# Substitutions in a minibinder against an Aspergillus jacalin-type lectin domain-containing protein

The target is a jacalin-type lectin domain-containing protein from Aspergillus.

Target sequence: MAGIQDYAPDGPYGGNGGSAYDARDNEHKIQRIETWEAAWQGQNPVLGAIKFQFDDDTCSGRVGGNDPQIDYYPKTPFVFEDGEKIDSMTVYSGDFINGFKFHTTRNNEFQVGGTDGPNDVQNLGNGEWAGATGRDNIHGADAVVDSMILYFNDKI

Starting binder sequence: NAPRAERAAAFGRLVELQQENRAKDVDTERAKRLLREIWPIVAKAVAEGEMTVKELAELNRLLDELQEEIRAN

Co-folded model of the target and the binder:
Amino acid sequence: MAGIQDYAPDGPYGGNGGSAYDARDNEHKIQRIETWEAAWQGQNPVLGAIKFQFDDDTCSGRVGGNDPQIDYYPKTPFVFEDGEKIDSMTVYSGDFINGFKFHTTRNNEFQVGGTDGPNDVQNLGNGEWAGATGRDNIHGADAVVDSMILYFNDKI
Amino acid sequence: NAPRAERAAAFGRLVELQQENRAKDVDTERAKRLLREIWPIVAKAVAEGEMTVKELAELNRLLDELQEEIRAN
């Protein structure tokens, strides 16, 4: 039997543009998160791109935009400490993923992008974020992260 | 294919029902089964960027049953 997933899914958030991505790992949690904000002139930033590194050192690849006509601004990566879990999270969404924030059991915080369209994540599983699926655009005027379903480890 | 506005409304409804389910701590076997049936439909629709009218009707039916289960508990 191929791997059995015990995820706690949450969402879906965002719009329906772009094409499918699958940036999950069914056996490992996220260890490190790299994010890029994208901004249009006169607009609040959105989630331009995101990349997960899992606790076995594999990576999801970059999700979201990589278009030379869009300015992407990297945030300082977030690195989870051993045993550190997310204990609250908000996803901000509209036609795109505008941003997200979370707080951890070690009293650390992370925020990326804008805050329009807040949605409190209702199912955090055991607090271990395991990735996302959704839609994104790599190129074009909307080269950003369009949508996400969040997946949390639901074991323990 | 189902209209985009109706699909978006169904997704929003799922988010709201998950919030209600969590707030009431509903953990019945029927609620679990309904969620197991709902998530494949939603995940497929997100991956494809579209949903058939038949798929939307089934999703709405399952959401109605889930709402009924949450309210009964």
């Amino acid at each position: 039997m191929a791997g059995i997933q015990d995820y706690a899914p949450d969402g879906p958030y965002g719009g329906n543009g772009g094409s499918a991505y699958d940036a999950r790992d069914n056996e490992h949690k996220i260890q490190r998160i790299e994010t890029w904000e994208a901004a249009w002139q006169g607009q609040n930033p959105v989630l331009g791109a995101i990349k997960f590194q899992f606790d076995d050192d594999t990576c999801s690849g970059r999700v979201g935009g990589n278009d030379p006509q869009i300015d992407y601004y990297p945030k300082t990566p977030f690195v989870f400490e051993d045993g550190e879990k997310i204990d609250s999270m908000t996803v901000y969404s509209g036609d795109f993923i505008n941003g997200f924030k979370f707080h951890t059991t070690r009293n650390n915080e992370f925020q990326v992008g804008g805050t329009d369209g807040p949605n409190d994540v209702q199912n955090l599983g055991n607090g271990e974020w395991a990735g996302a699926t959704g839609r994104d655009n790599i190129h074009g005027a909307d080269a950003v992260v369009d949508s996400m379903i969040l997946y949390f480890n639901d074991k323990i | 294919n189902a209209p985009r506005a109706e699909r978006a409304a169904a997704f929003g409804r799922l988010v709201e029902l998950q919030q209600e389910n969590r707030a009431k701590d509903v953990d019945t076997e029927r609620a679990k089964r309904l969620l197991r049936e709902i998530w494949p439909i939603v995940a497929k629709a997100v991956a494809e960027g579209e949903m058939t009218v038949k798929e939307l009707a089934e999703l709405n039916r399952l959401l109605d049953e889930l709402q009924e289960e949450i309210r009964a508990n």

All structures and outcomes described here are computational predictions, and none has been tested by experiment.

## Round 1: Phe11Val/Val15Tyr

The Phe11Val/Val15Tyr variant is expected to bind less tightly than the starting design, which remains the baseline. In binder helix 1, Phe11 rests against target Pro12, while Val15 meets the flanking loop residues Gly11 and Tyr13. The variant cannot be placed reliably on the target. Shrinking one side chain and enlarging the other may spoil the fit to this loop, but their effects cannot be separated.

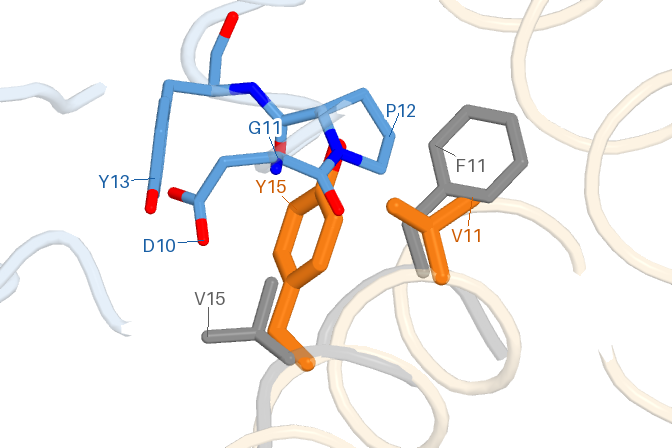
Phe11Val/Val15Tyr overlaid on the baseline pose, with old side chains gray, new ones orange, and target Asp10, Gly11, Pro12 and Tyr13 blue. Only one of the repeated predictions is pictured each time, with dashes for its possible hydrogen bonds; a bond that most other predictions lack is treated as absent in the text.

## Round 2: Leu14Ile

Leu14Ile weakens predicted binding. Leu14, in binder helix 1, only grazes target Gly11 and Pro12, yet its isomer leaves the binding geometry uncertain. Isoleucine is similarly hydrophobic but branches closer to the backbone, which suggests that shape or helix preference matters here.

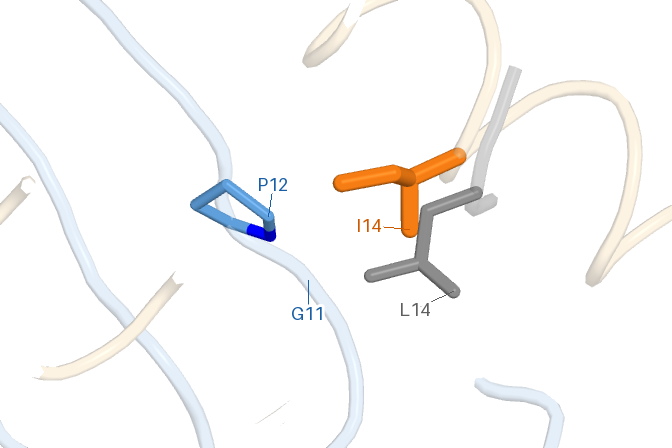
Leu14Ile beside target Gly11 and Pro12.

## Round 3: Val42Trp/Glu48Trp

Relative to the baseline, Val42Trp/Glu48Trp is predicted to make a poorer binder. In binder helix 2, Val42 lies against target Pro12, and Glu48 has only marginal contact with target Arg135. No dependable arrangement emerges for the variant. Tryptophan may be too large for the space next to the proline, although either substitution could be responsible.

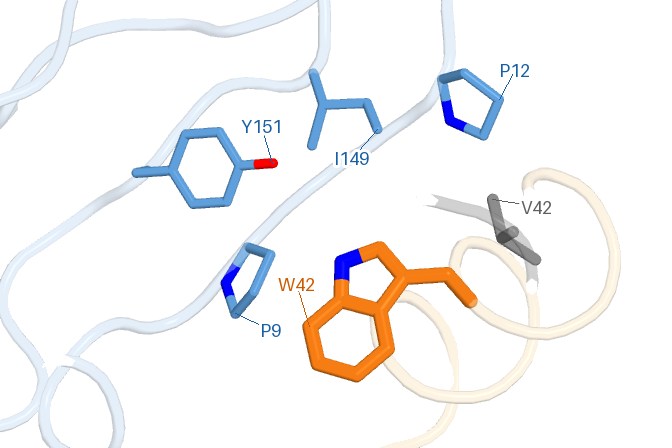
Val42Trp with target Pro9, Pro12, Ile149 and Tyr151.

## Round 4: Ala8Met

Ala8Met is predicted to favor complex formation strongly. Ala8, in binder helix 1, makes no persistent contact, whereas methionine reaches target Gly15. Binder Trp39 also gains contact with target Pro12. Glycine leaves the loop backbone accessible, and a long, flexible, nonpolar side chain plausibly covers surface that alanine cannot reach. The variant becomes the baseline.

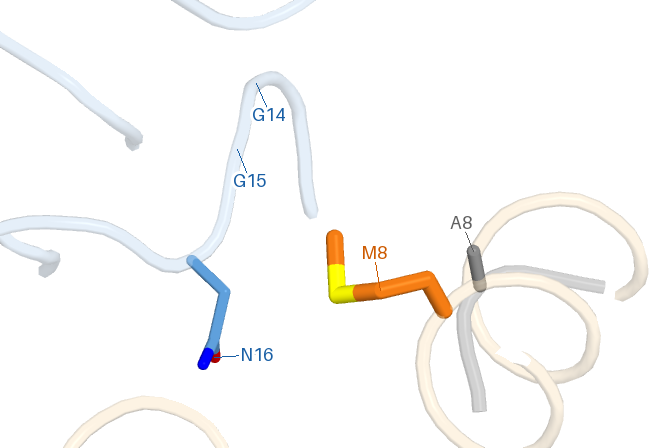
Ala8Met beside target Gly14, Gly15 and Asn16.

## Round 5: Val42Ser/Val46Arg

The Val42Ser/Val46Arg variant is modelled as binding far less tightly than the baseline and is set aside. Both valines of binder helix 2 contact target Pro12. Val46 also meets target Gly134 and Ile149, and its backbone hydrogen-bonds to target Arg135. The variant has no well-defined position on the target, possibly because polar and charged groups are costly to bury against this largely nonpolar patch.

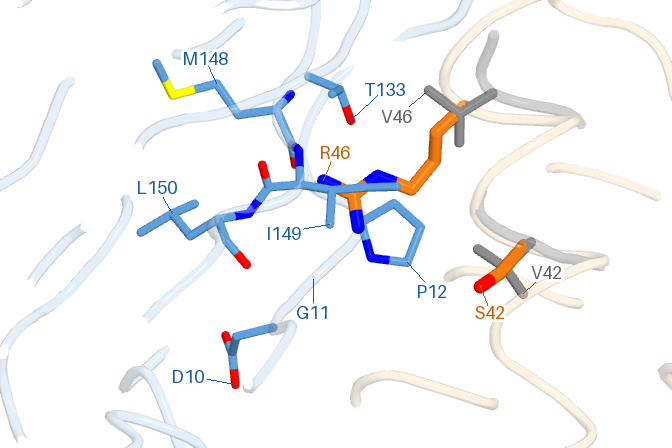
Val42Ser/Val46Arg overlaid on the baseline pose, near target Pro12, Thr133 and Ile149.

## Round 6: Ala43Glu

The Ala43Glu variant is expected to bind about as well as the baseline, which is retained. Ala43, in binder helix 2, lightly brushes target Ile4, Ile149 and Tyr151. Glutamate forms a salt bridge with target Arg24 and a hydrogen bond to Tyr151. The cost of stripping water from the carboxylate may offset these new interactions.

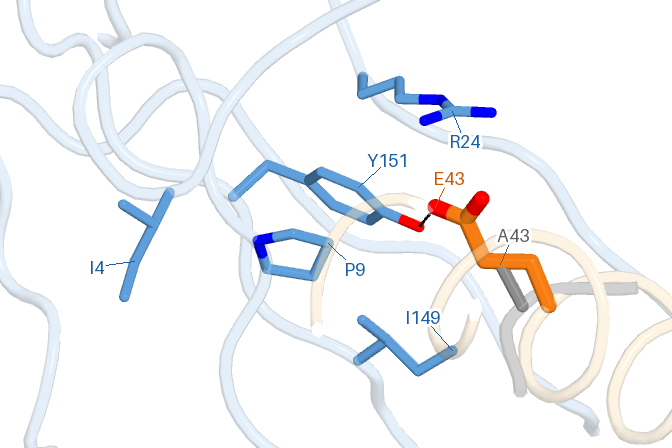
Ala43Glu with target Ile4, Arg24, Ile149 and Tyr151.

## Round 7: Arg7Met

Arg7Met improves predicted binding and joins Ala8Met in the baseline. Arg7, in binder helix 1, hydrogen-bonds to target Asn16, whereas methionine only skims that residue. The contacts do not explain the gain, although they suggest that this hydrogen bond is dispensable.

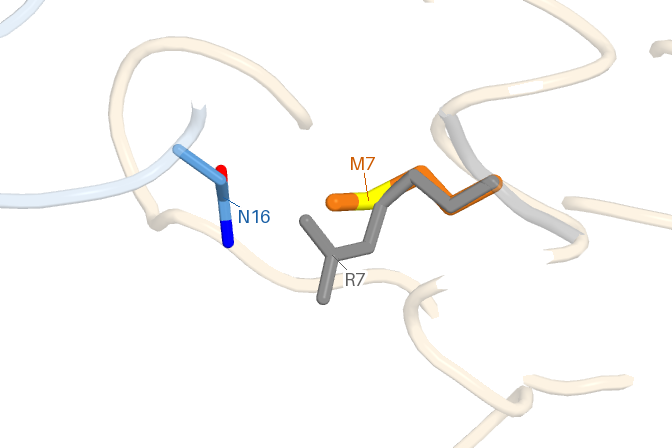
Arg7Met beside target Asn16.

## Round 8: Arg22Lys/Val46Ala

Compared with the baseline, Arg22Lys/Val46Ala gives a poorer predicted binder and is not kept. In binder helix 1, lysine stays against target Gln122 but loses the hydrogen bond from Arg22 to that residue's backbone. Binder Ala46 retains target Pro12 but loses Gly134, Ile149 and the backbone bond to Arg135, which now bonds to the backbone of binder Glu48. Reduced nonpolar burial at position 46 is a plausible cause, though neither substitution is tested alone.

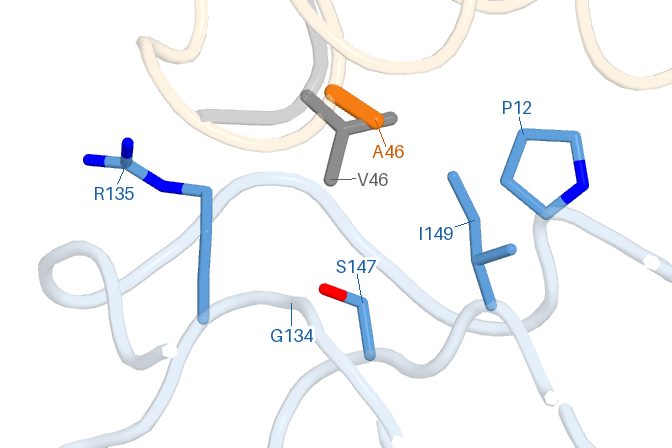
Val46Ala with target Pro12, Gly134, Arg135 and Ile149.

## Round 9: Trp39Phe

Trp39Phe is predicted to leave complex formation essentially unaffected, so the baseline stands. Trp39, in binder helix 2, spans target Pro9, Asp10, Gly11, Pro12 and Ile149. Phenylalanine keeps the stretch from Pro9 to Gly11, suggesting that a smaller aromatic ring supplies the useful part of this contact.

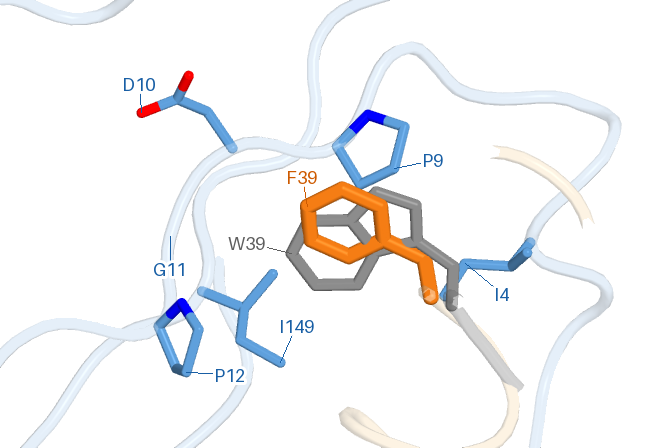
Trp39Phe with target Pro9 through Pro12, Ile4 and Ile149.

## Round 10: Gln19Tyr/Trp39Phe

The Gln19Tyr/Trp39Phe variant is computed to bind about as tightly as the baseline and is not adopted. At position 19 of binder helix 1, tyrosine lies against target Gln122, as glutamine does. Binder Phe39 again covers target Pro9 to Gly11 without Pro12 or Ile149, and now also reaches Ile4. Binder Arg4 loses its contact with target Asn16. Comparison with round 9 suggests that the ring at position 19 adds little.

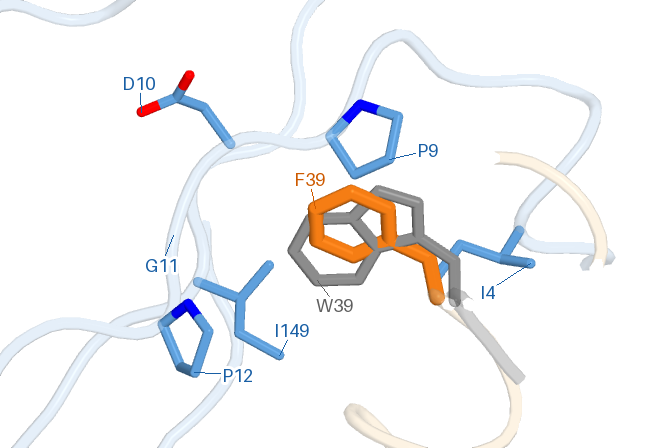
Trp39Phe in the double variant, near target Ile4, Pro9 through Pro12 and Ile149.

## Round 11: Phe11Met/Leu14Tyr

The Phe11Met/Leu14Tyr variant is expected to bind far less tightly than the baseline and is discarded. Binder Phe11 contacts target Pro12, with binder Leu14 at the edge of the same loop, and replacing both leaves no trustworthy model of the complex. A bulky tyrosine could crowd the loop, consistent with the sensitivity seen in round 2, but the methionine may also contribute.

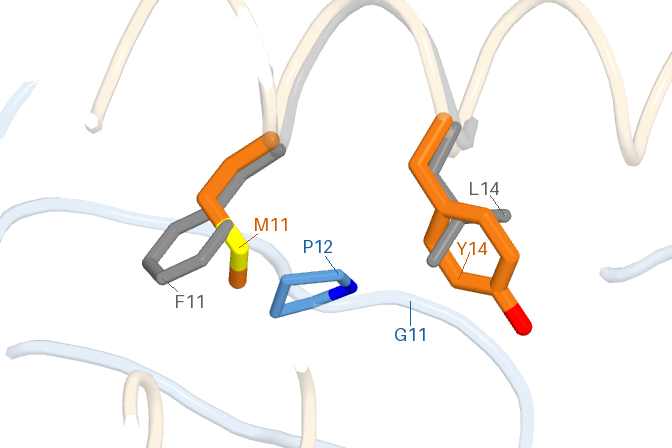
Phe11Met/Leu14Tyr overlaid on the baseline pose, beside target Gly11 and Pro12.

## Round 12: Phe11Leu

Phe11Leu weakens computed binding, and phenylalanine stays. Leucine still touches target Pro12, while binder Arg4 loses contact with target Asn16. That loss carries no evident penalty in round 10, so the contacts offer no clear explanation. The branched side chain may simply fit the proline less well.

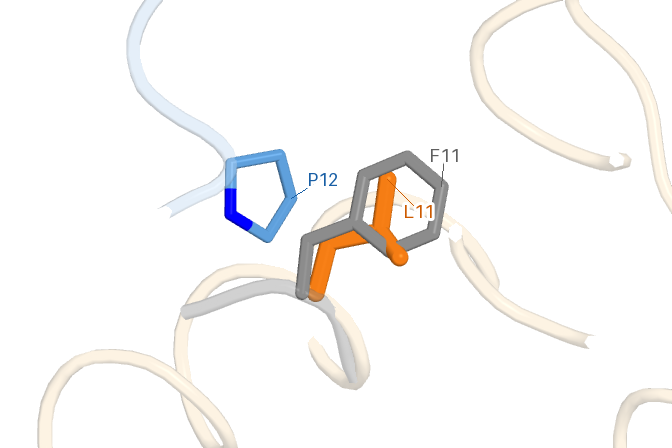
Phe11Leu beside target Pro12.

## Round 13: Phe11Gln/Arg22Ala

Relative to the baseline, Phe11Gln/Arg22Ala is predicted to make a roughly equivalent binder and is not carried forward. Binder Gln11 maintains contact with target Pro12, and Ala22 still meets target Gln122, without the hydrogen bond. Elsewhere, binder Ala43 gains target Met1, and binder Arg4 loses target Asn16. An aromatic ring at position 11 thus appears not to be essential, at least in this combination.

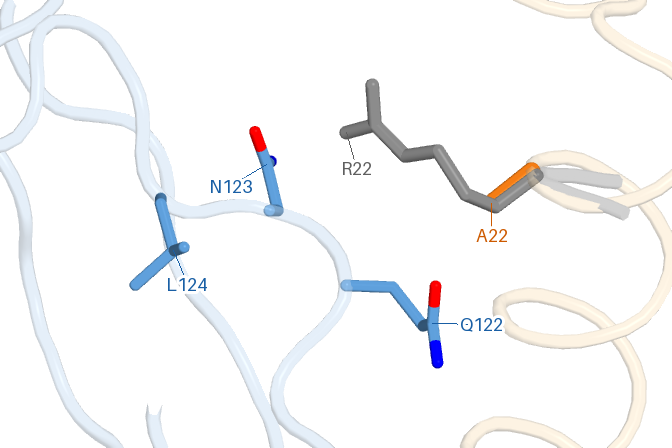
Arg22Ala with target Gln122, Asn123 and Leu124.

## Round 14: Arg22Val

Arg22Val is expected to leave complex formation largely unaffected, and the baseline is unchanged. Valine preserves contact with target Gln122 but cannot hydrogen-bond to its backbone, and binder Arg4 again parts from target Asn16. The Arg22 hydrogen bond seems to contribute little, which points toward Val46Ala as the likelier cause of the decline in round 8.

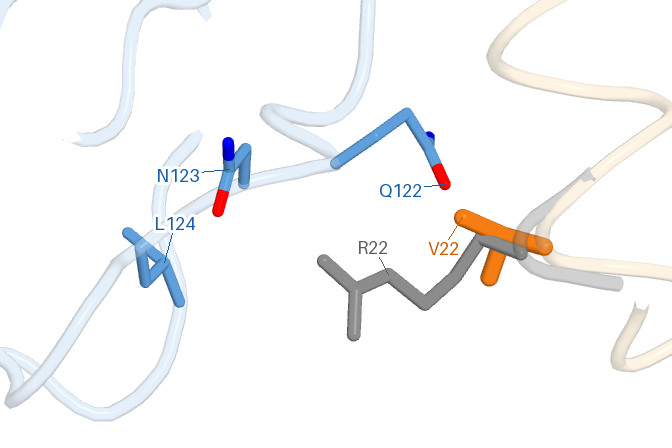
Arg22Val with target Gln122, Asn123 and Leu124.

## Round 15: Lys32Arg/Ala43Glu

The Lys32Arg/Ala43Glu variant is modelled as binding more tightly and becomes the baseline. Neither lysine nor arginine at position 32 of binder helix 2 makes lasting contact with the target. Where binder Ala43 only grazes target Ile149 and Tyr151, Glu43 forms a salt bridge with target Arg24 and both hydrogen-bonds to and lies against Tyr151. Ala43Glu alone is neutral in round 6, before Arg7Met is present, so the gain cannot be assigned to either substitution individually.

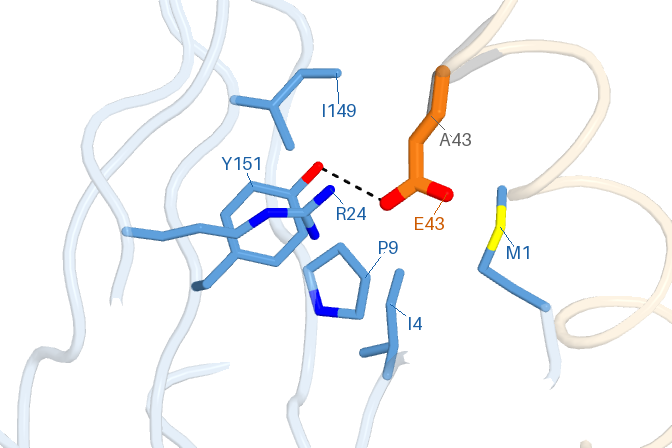
Ala43Glu with target Met1, Arg24, Ile149 and Tyr151.

## Round 16: Leu14His

Leu14His greatly weakens predicted binding and is rejected. Binder Leu14 has only glancing contact with target Gly11 and Pro12, but with histidine the complex is no longer predicted with confidence. Together with rounds 2 and 11, this suggests that the particular nonpolar shape of leucine matters, perhaps in seating the binder helices against the loop.

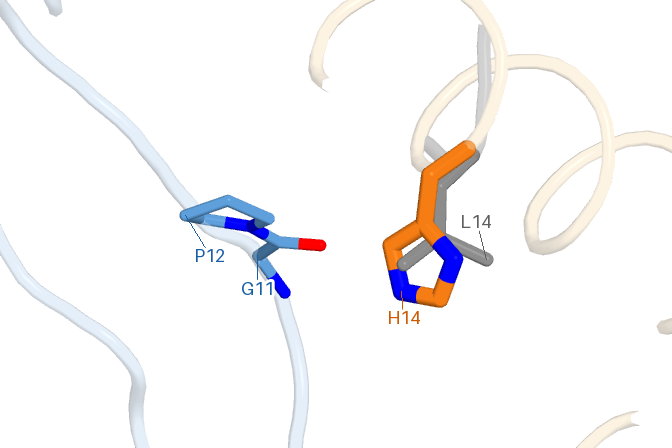
Leu14His overlaid on the baseline pose, beside target Gly11 and Pro12.

## Round 17: Trp39Tyr

Trp39Tyr is predicted to give a binder about equivalent to the baseline, which keeps tryptophan. Tyrosine retains target Pro9 and Gly11, gives up Asp10, Pro12 and Ile149, and adds a hydrogen bond to the Gly11 backbone. Binder Gln18 also gains a hydrogen bond to target Asn123. As with phenylalanine, a smaller ring appears sufficient.

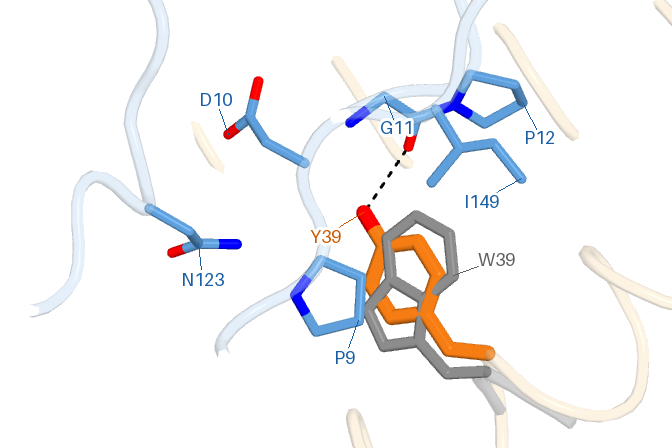
Trp39Tyr with target Pro9 through Pro12, Asn123 and Ile149.

## Final design and target preferences

The best design is the round 15 baseline, which carries Arg7Met/Ala8Met/Lys32Arg/Ala43Glu. It is predicted to bind far better than the starting design, and its interface is modelled with confidence.

Final binder sequence: NAPRAEMMAAFGRLVELQQENRAKDVDTERARRLLREIWPIVEKAVAEGEMTVKELAELNRLLDELQEEIRAN

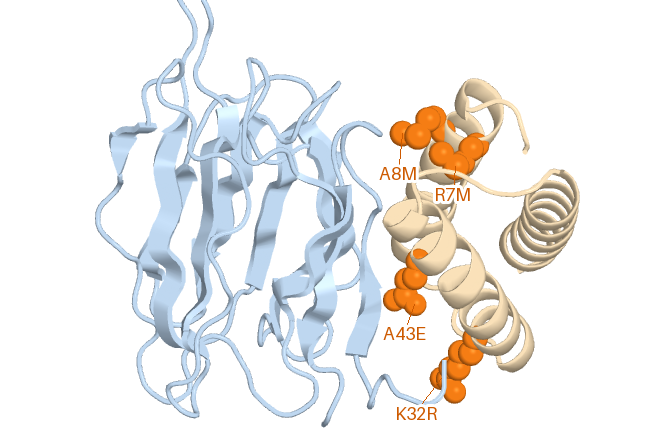
The final complex, with the target pale blue, the binder pale orange and the side chains that differ from the start as orange spheres.

The predictions favor a binder that surrounds target Pro12 with nonpolar side chains, here Phe11 and Val15 from helix 1 and Trp39, Val42 and Val46 from helix 2. They also favor methionine at binder position 8, which covers target Gly15 and Asn16 in the final complex, and methionine over arginine at position 7. Binder Glu43, facing target Arg24 and Tyr151, is favored in combination with Arg32.

Binder position 39 accepts each aromatic residue tried, and position 22 can do without its hydrogen bond. Position 11 is less regular, as leucine fares worse than phenylalanine while glutamine is tolerated alongside Arg22Ala. The predictions argue against replacing Leu14, despite its slight contact with the target. On the evidence of paired substitutions only, they also discourage exchanging the valines at positions 15, 42 and 46 for bulky or polar residues, or trimming Val46 to alanine.